Client: What is the target, and where is its site?

Consultant: It is an MltR family transcriptional regulator from an unclassified Bradyrhizobium, possibly just one domain. The site is mostly helical, with a hydrophobic stretch bordered by charged residues and loops. All structures and outcomes here are computed, not measured.

Client: The target sequence is: MAWVKINPSEILKGFPNMQDYLPYLEELGKESPRGKVLISTGFMEQVLKEILCAFLIEGKVAEELLEGGSAPLGTFSARAKLAFTLGLISETEFQDLELIRKIRNEFAHNVKASFEDSEIRNRCKILEHRVRDHPDRPMRPEEQFTTAATGLLLDLVNRATYVSKKRRSYGKWKR

The starting design, a 64-residue minibinder, is: MDLKELLEKLAEVVKKYKKKLKKVEKKKNKKDDPMDDIWDLQQEAQRKFREVLEDYIVYYFFYN

Here is the predicted structure of the unmutated complex.
Amino acid sequence: MAWVKINPSEILKGFPNMQDYLPYLEELGKESPRGKVLISTGFMEQVLKEILCAFLIEGKVAEELLEGGSAPLGTFSARAKLAFTLGLISETEFQDLELIRKIRNEFAHNVKASFEDSEIRNRCKILEHRVRDHPDRPMRPEEQFTTAATGLLLDLVNRATYVSKKRRSYGKWKR
Amino acid sequence: MDLKELLEKLAEVVKKYKKKLKKVEKKKNKKDDPMDDIWDLQQEAQRKFREVLEDYIVYYFFYN
């Protein structure tokens, strides 16, 4: 088995925010089903942090909210909820992130969890970002999850750039 | 489609995007808000990128 030696630099010249996304795709292909879930949600947590960092007033206070042992915005759920309520992600993006978080929790808490478990399967089939059934065959739950996660991350890895143009600044409030 | 073919197709999407972006930037002086056109081009490019990735993941990633 030989590695493909393709230089992705041409893609990155057009879409520099893909810098972390292309390595993610490569690692995703090497992972077990559980591994796909864990690395996808880990990347989502990081991207949500970057979106919030791009919007919040730059500085140590924002860093303290997002990083650290007891940071209020240190979790997937807190980051997703704030991004949604600030209007930085859409309702369908938020709904899928919440479904994906619940799928991650099943895999994290049960050594025997699989994509054929009814709770996991049922969440995969309602992911809005999933590829729908192709004419050739129905989509399996792992495929529904993986296409939804990669598609959602494709949308979100570029979001911080757009959000940063609307970064908050200190208000000059009168008394 | 293998990883090499995926990267070639993604590079072609980038090439088309850059070509269209140059046309929009040349029309910048004619429009009062060219940023809407730039956003539309980015969304189009992202949609085509998604189509290529979906084919790769569904037909090649899980078959290999």

Consultant: Two binder helices lie against the site. Edited residues are always the binder's, and the partners they touch are the target's.

Client: The first candidate is K4E/V14T/K18R, in helix 1. Lys4 has no steady partner, Val14 rests on Ile11 and Phe15, and Lys18 grazes Lys13 and Gly14.

Consultant: It is predicted to strengthen binding greatly and becomes the working design. Glu4 reaches Ile6, and Thr14 keeps valine's partners. Arg18 lies against Lys13 and Gly14 and, despite the nearby positive charge, forms a salt bridge with Glu10. That may help seat the helix, though no edit is isolated.

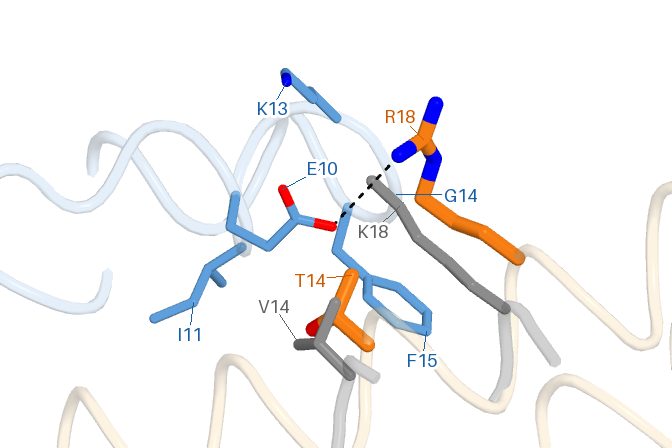
V14T and K18R near target Glu10, Ile11, Lys13, Gly14 and Phe15, with old side chains gray, new ones orange and target residues blue. Dashes in these pictures mark polar contacts in a single prediction; the description keeps to bonds found in a majority of the models.

Client: What about Q46V, in helix 2? Gln46 hydrogen-bonds to the backbone of Leu154.

Consultant: Computed binding goes up, and the edit stays. Val46 gives up the hydrogen bond and packs against Leu154. A compact hydrophobic group probably suits that leucine better than a flexible amide.

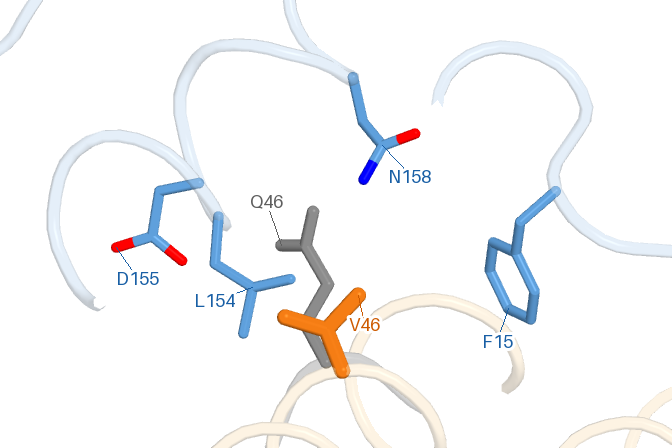
Q46V beside target Phe15, Leu154, Asp155 and Asn158.

Client: And L3F/L53V? Leu3 touches Glu26, while Leu53 meets Tyr21, Leu25 and Thr150.

Consultant: The pair is predicted to boost binding, so both join the working design. Phe3 spreads over Leu22, Leu25 and Glu26, while Val53 retains only Leu25. Binder Tyr60 gains Gly29 and Lys36. The new ring may cover more hydrophobic surface, or the smaller valine may let helix 2 settle.

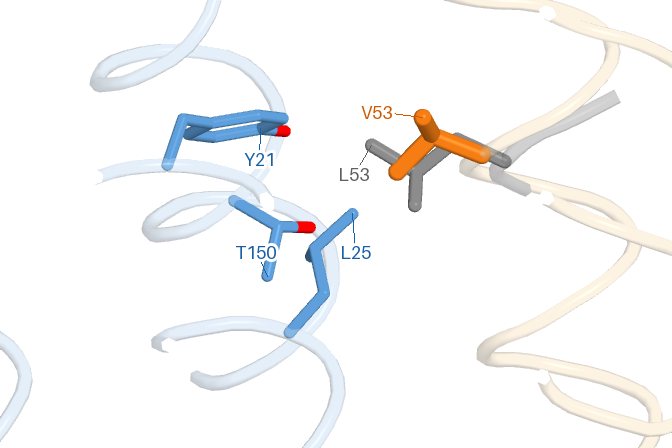
L53V with target Tyr21, Leu25 and Thr150.

Client: Next is D33L/E54H/F61I. Asp33 is in a loop without steady contacts, Glu54 touches Val131, and Phe61 lies across Lys36, Glu142, Glu143 and Thr146.

Consultant: Computed binding holds level, so the working design stands. Leu33 finds no partner, His54 adds packing and a backbone hydrogen bond at Thr147, and Ile61 moves to Leu28 and Gly29. Binder Phe62 takes over Lys36 and Glu142, perhaps compensating.

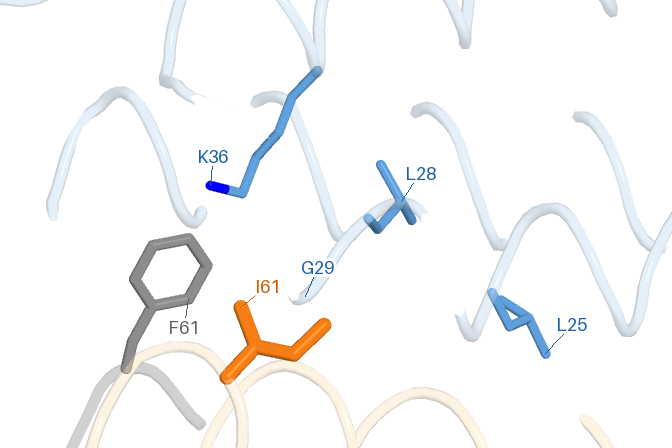
F61I near target Leu25, Leu28, Gly29 and Lys36, with the old binder overlaid on the new pose.

Client: How does W39I/I57V/V58L fare? Trp39 rests on Tyr162, Ile57 on Thr146, Thr147 and Thr150, and Val58 on His134.

Consultant: It is predicted to leave binding about the same and is set aside. Ile39 keeps Tyr162, Val57 loses Thr147, and Leu58 switches to Val131, Met139 and Thr147. These hydrophobic swaps seem to redistribute the packing without improving it.

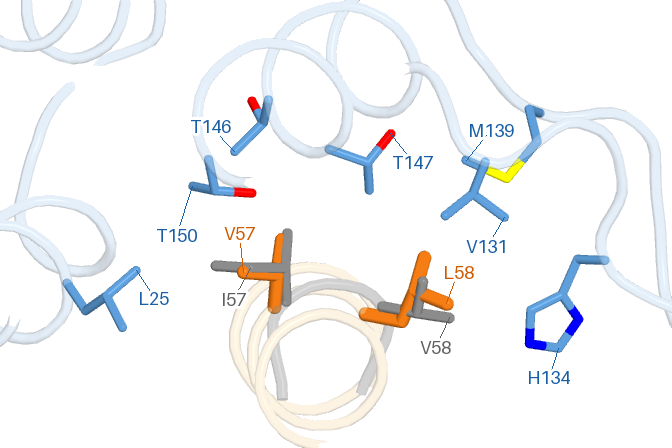
I57V and V58L among target Leu25, Val131, His134, Met139, Thr146, Thr147 and Thr150.

Client: What does F49V do? Phe49 sits against Phe15, Met18 and Leu154.

Consultant: It is predicted to weaken binding, so phenylalanine stays. Val49 still touches Phe15 and Leu154 but falls short of Met18, probably leaving this hydrophobic patch underfilled.

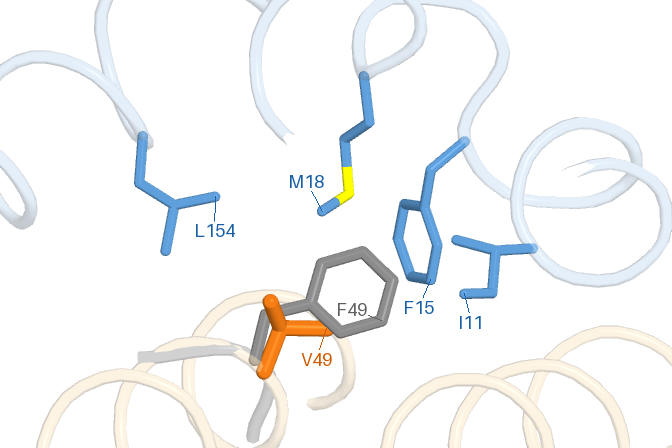
F49V with target Ile11, Phe15, Met18 and Leu154.

Client: And Y17H, in helix 1? Tyr17 covers Gly14 and Phe15.

Consultant: Computed binding hardly moves, and the edit is not kept. His17 loses Gly14 but holds Phe15, suggesting that a smaller ring suffices here.

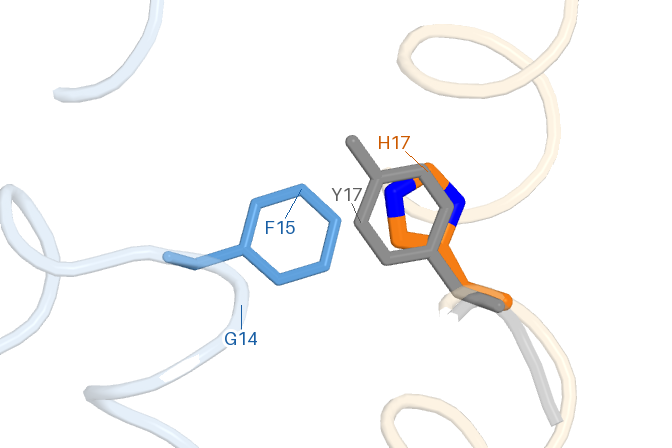
Y17H beside target Gly14 and Phe15.

Client: Consider V53F/F61V. Val53 touches Leu25, and Phe61 has its patch around Lys36 and Glu143.

Consultant: Computed binding goes down sharply, ruling the pair out. Phe53 reaches Met18, Tyr21, Leu25 and Leu154, while Val61 touches only Gly29. Binder Arg50 loses its packing on Gly151. The ring may crowd the middle of the interface as the helix end loses coverage, but the effects cannot be separated.

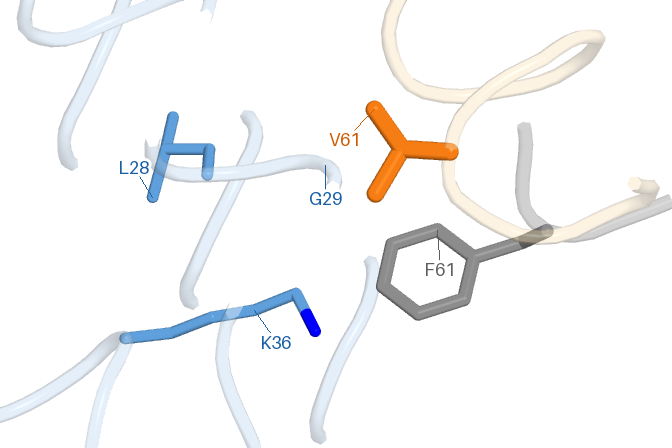
F61V near target Leu28, Gly29 and Lys36, with the old binder overlaid on the new pose.

Client: What of Y17F/R50L/F61N? Tyr17 and Phe61 sit as before. Arg50 lies against Gly151, hydrogen-bonds to its backbone and forms a salt bridge with Asp155.

Consultant: This candidate is predicted to diminish binding greatly and is dropped. Phe17 keeps Phe15, Leu50 touches only Leu154, and Asn61 hydrogen-bonds to Lys36 and touches Glu143. Leucine cannot replace arginine's polar interactions, a plausible cost, though losing the ring at 61 may matter too.

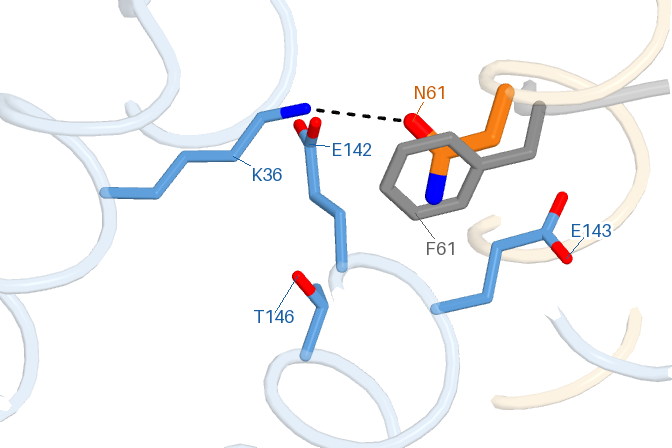
F61N with target Lys36, Glu142, Glu143 and Thr146.

Client: Then W39M/V46S, where Trp39 meets Tyr162 and Val46 meets Leu154?

Consultant: Together they are predicted to weaken binding, and neither is kept. Met39 has no steady partner, and Ser46 only brushes Leu154 and Asp155. Serine is probably too small and polar to cover the leucine, although the loss at Tyr162 could contribute.

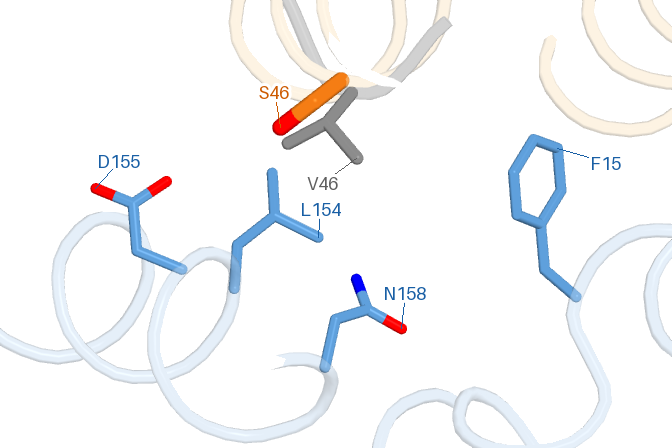
V46S near target Phe15, Leu154, Asp155 and Asn158.

Client: What happens with Y56I? Tyr56 leans on Leu25.

Consultant: Computed binding goes down, so tyrosine remains. Ile56 makes no lasting contact, and binder Tyr60 slips off Gly29 and Lys36. Hydrophobicity alone seems insufficient without the ring's reach.

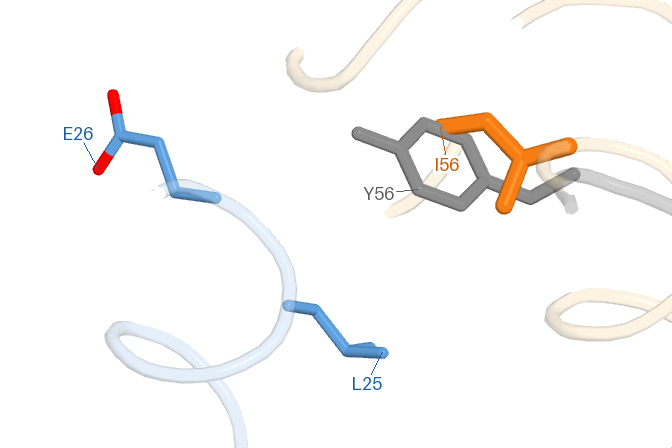
Y56I beside target Leu25 and Glu26.

Client: Now L7V/F61I/F62E. Leu7 touches Leu22, Phe61 spans Lys36 to Thr146, and Phe62 lies on the loop at His134, Asp136 and Arg137.

Consultant: Predicted binding is essentially unchanged, so none is adopted. Val7 shifts to Ile6, and Ile61 to Leu28. Glu62 forms a salt bridge with Lys36 and hydrogen bonds with Thr146 and, through backbone, Arg140. It also approaches Glu142, whose like charge may offset those gains.

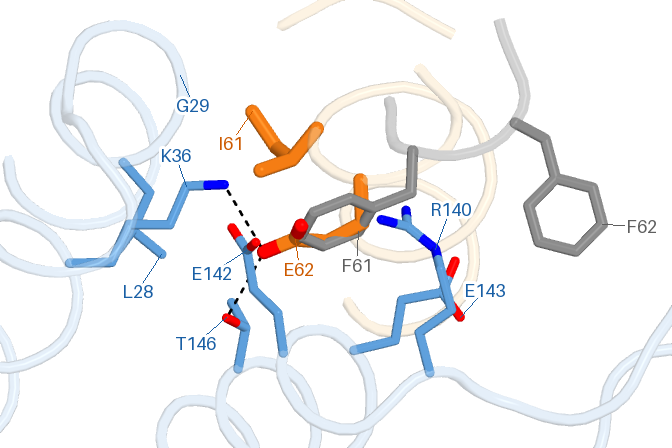
F62E and F61I among target Leu28, Gly29, Lys36, Arg140, Glu142, Glu143 and Thr146, with the old binder overlaid on the new pose.

Client: And N29G/Q42H? Asn29 is a loop residue with no steady partner, and Gln42 hydrogen-bonds to Tyr162.

Consultant: Computed binding stays about level, and the working design is retained. Gly29 of the binder makes no steady contact either. His42 keeps the hydrogen bond and packs against Phe15, Asn158 and Tyr162, but binder Arg50 loses its hydrogen bond to Gly151, possibly cancelling the benefit.

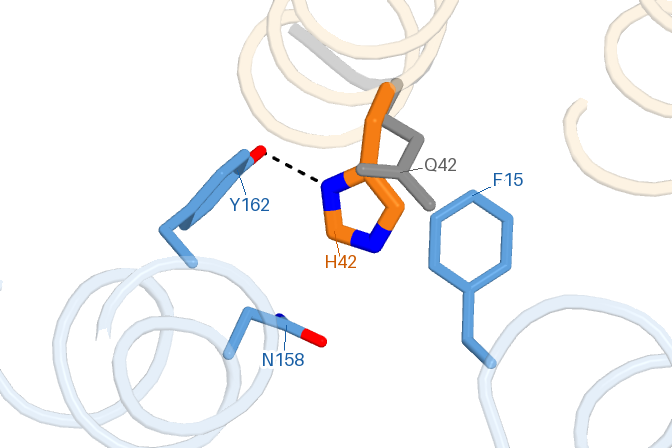
Q42H with target Phe15, Asn158 and Tyr162.

Client: How about W39M/E54H/F61I? The old residues touch Tyr162, Val131 and the Lys36 patch, respectively.

Consultant: No real change in binding is predicted, and the candidate is passed over. Met39 leaves Tyr162, His54 adds Thr147, and Ile61 moves to Leu28 and Gly29. Since methionine is tolerated here, serine looks the likelier cause of the decline with W39M/V46S.

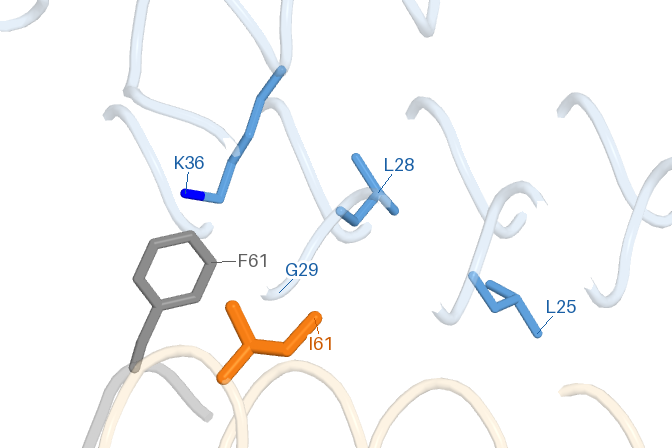
F61I near target Leu25, Leu28, Gly29 and Lys36, with the old binder overlaid on the new pose.

Client: What if Q42H/F61I are paired, replacing the amide at Tyr162 and the ring at Lys36?

Consultant: Computed binding is much the same, so neither carries forward. His42 keeps the hydrogen bond and adds packing, Ile61 settles on Leu28 and Gly29, and binder Phe62 moves from His134 to Lys36. This end of the helix apparently has comparable alternative fits.

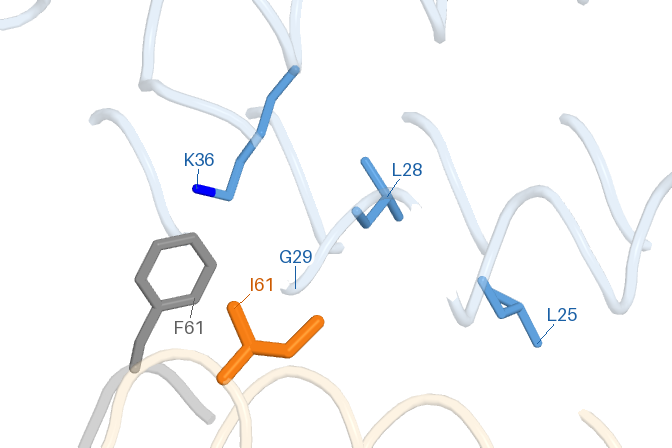
F61I with target Leu25, Leu28, Gly29 and Lys36, the old binder superimposed on the new pose.

Client: Take W39I/I57Y/F61Q. Trp39 touches Tyr162, Ile57 the threonines at 146, 147 and 150, and Phe61 its usual patch.

Consultant: The combination is predicted to diminish binding and is discarded. Ile39 keeps Tyr162. Tyr57 trades Thr147 for Leu25 and Leu28, hydrogen-bonding to the Leu25 backbone, while Gln61 has no steady partner. Lost packing at 61 or extra bulk at 57 could be responsible.

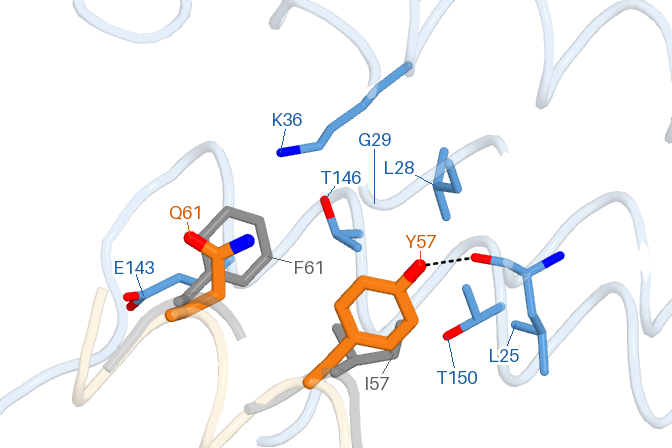
I57Y and F61Q among target Leu25, Leu28, Gly29, Lys36, Glu143, Thr146 and Thr150.

Client: And L10M/Q42H? Leu10 rests on Ile11, and Gln42 bonds to Tyr162.

Consultant: Computed binding neither rises nor falls appreciably, so the working design stands. Met10 adds Leu22, and His42 again adds packing around its hydrogen bond. Binder Phe3 loses Leu22, so methionine may merely take over an existing contact.

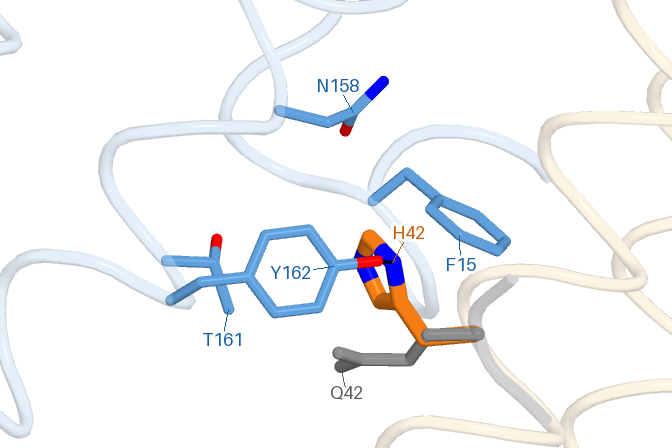
Q42H beside target Phe15, Asn158, Thr161 and Tyr162.

Client: Which design is best overall?

Consultant: The one carrying L3F/K4E/V14T/K18R/Q46V/L53V. It is predicted to bind far more strongly than the start, with a confidently modelled interface, although the Glu4 contact and Arg18 salt bridge do not persist.

Its sequence is: MDFEELLEKLAEVTKKYRKKLKKVEKKKNKKDDPMDDIWDLQQEAVRKFREVVEDYIVYYFFYN

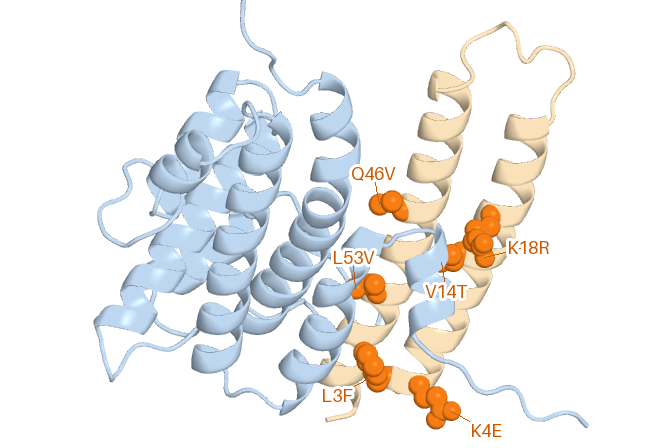
The final complex, with the target pale blue, the binder pale orange and side chains that differ from the start as orange spheres.

Client: So what does this target want from a binder?

Consultant: The predictions favor hydrophobic coverage with side chains sized to fit. Single edits support a large ring at binder position 49 against Phe15, Met18 and Leu154, valine at 46 against Leu154, and tyrosine at 56 reaching Leu25.

Combined edits suggest, less firmly, Phe3 over Leu22 and Leu25, Thr14 and Arg18 along helix 1, a compact residue at 53, and Arg50 paired with target Asp155. Position 61 accommodates phenylalanine or isoleucine, while 17, 39, 42, 54 and 62 tolerate some variation.

Avoid shortening 49 or 56. Be wary of serine at 46, leucine at 50, rings at 53 or 57, and valine or polar amides at 61, all seen in combinations with lower predicted binding. Extra contacts alone often leave computed binding unchanged.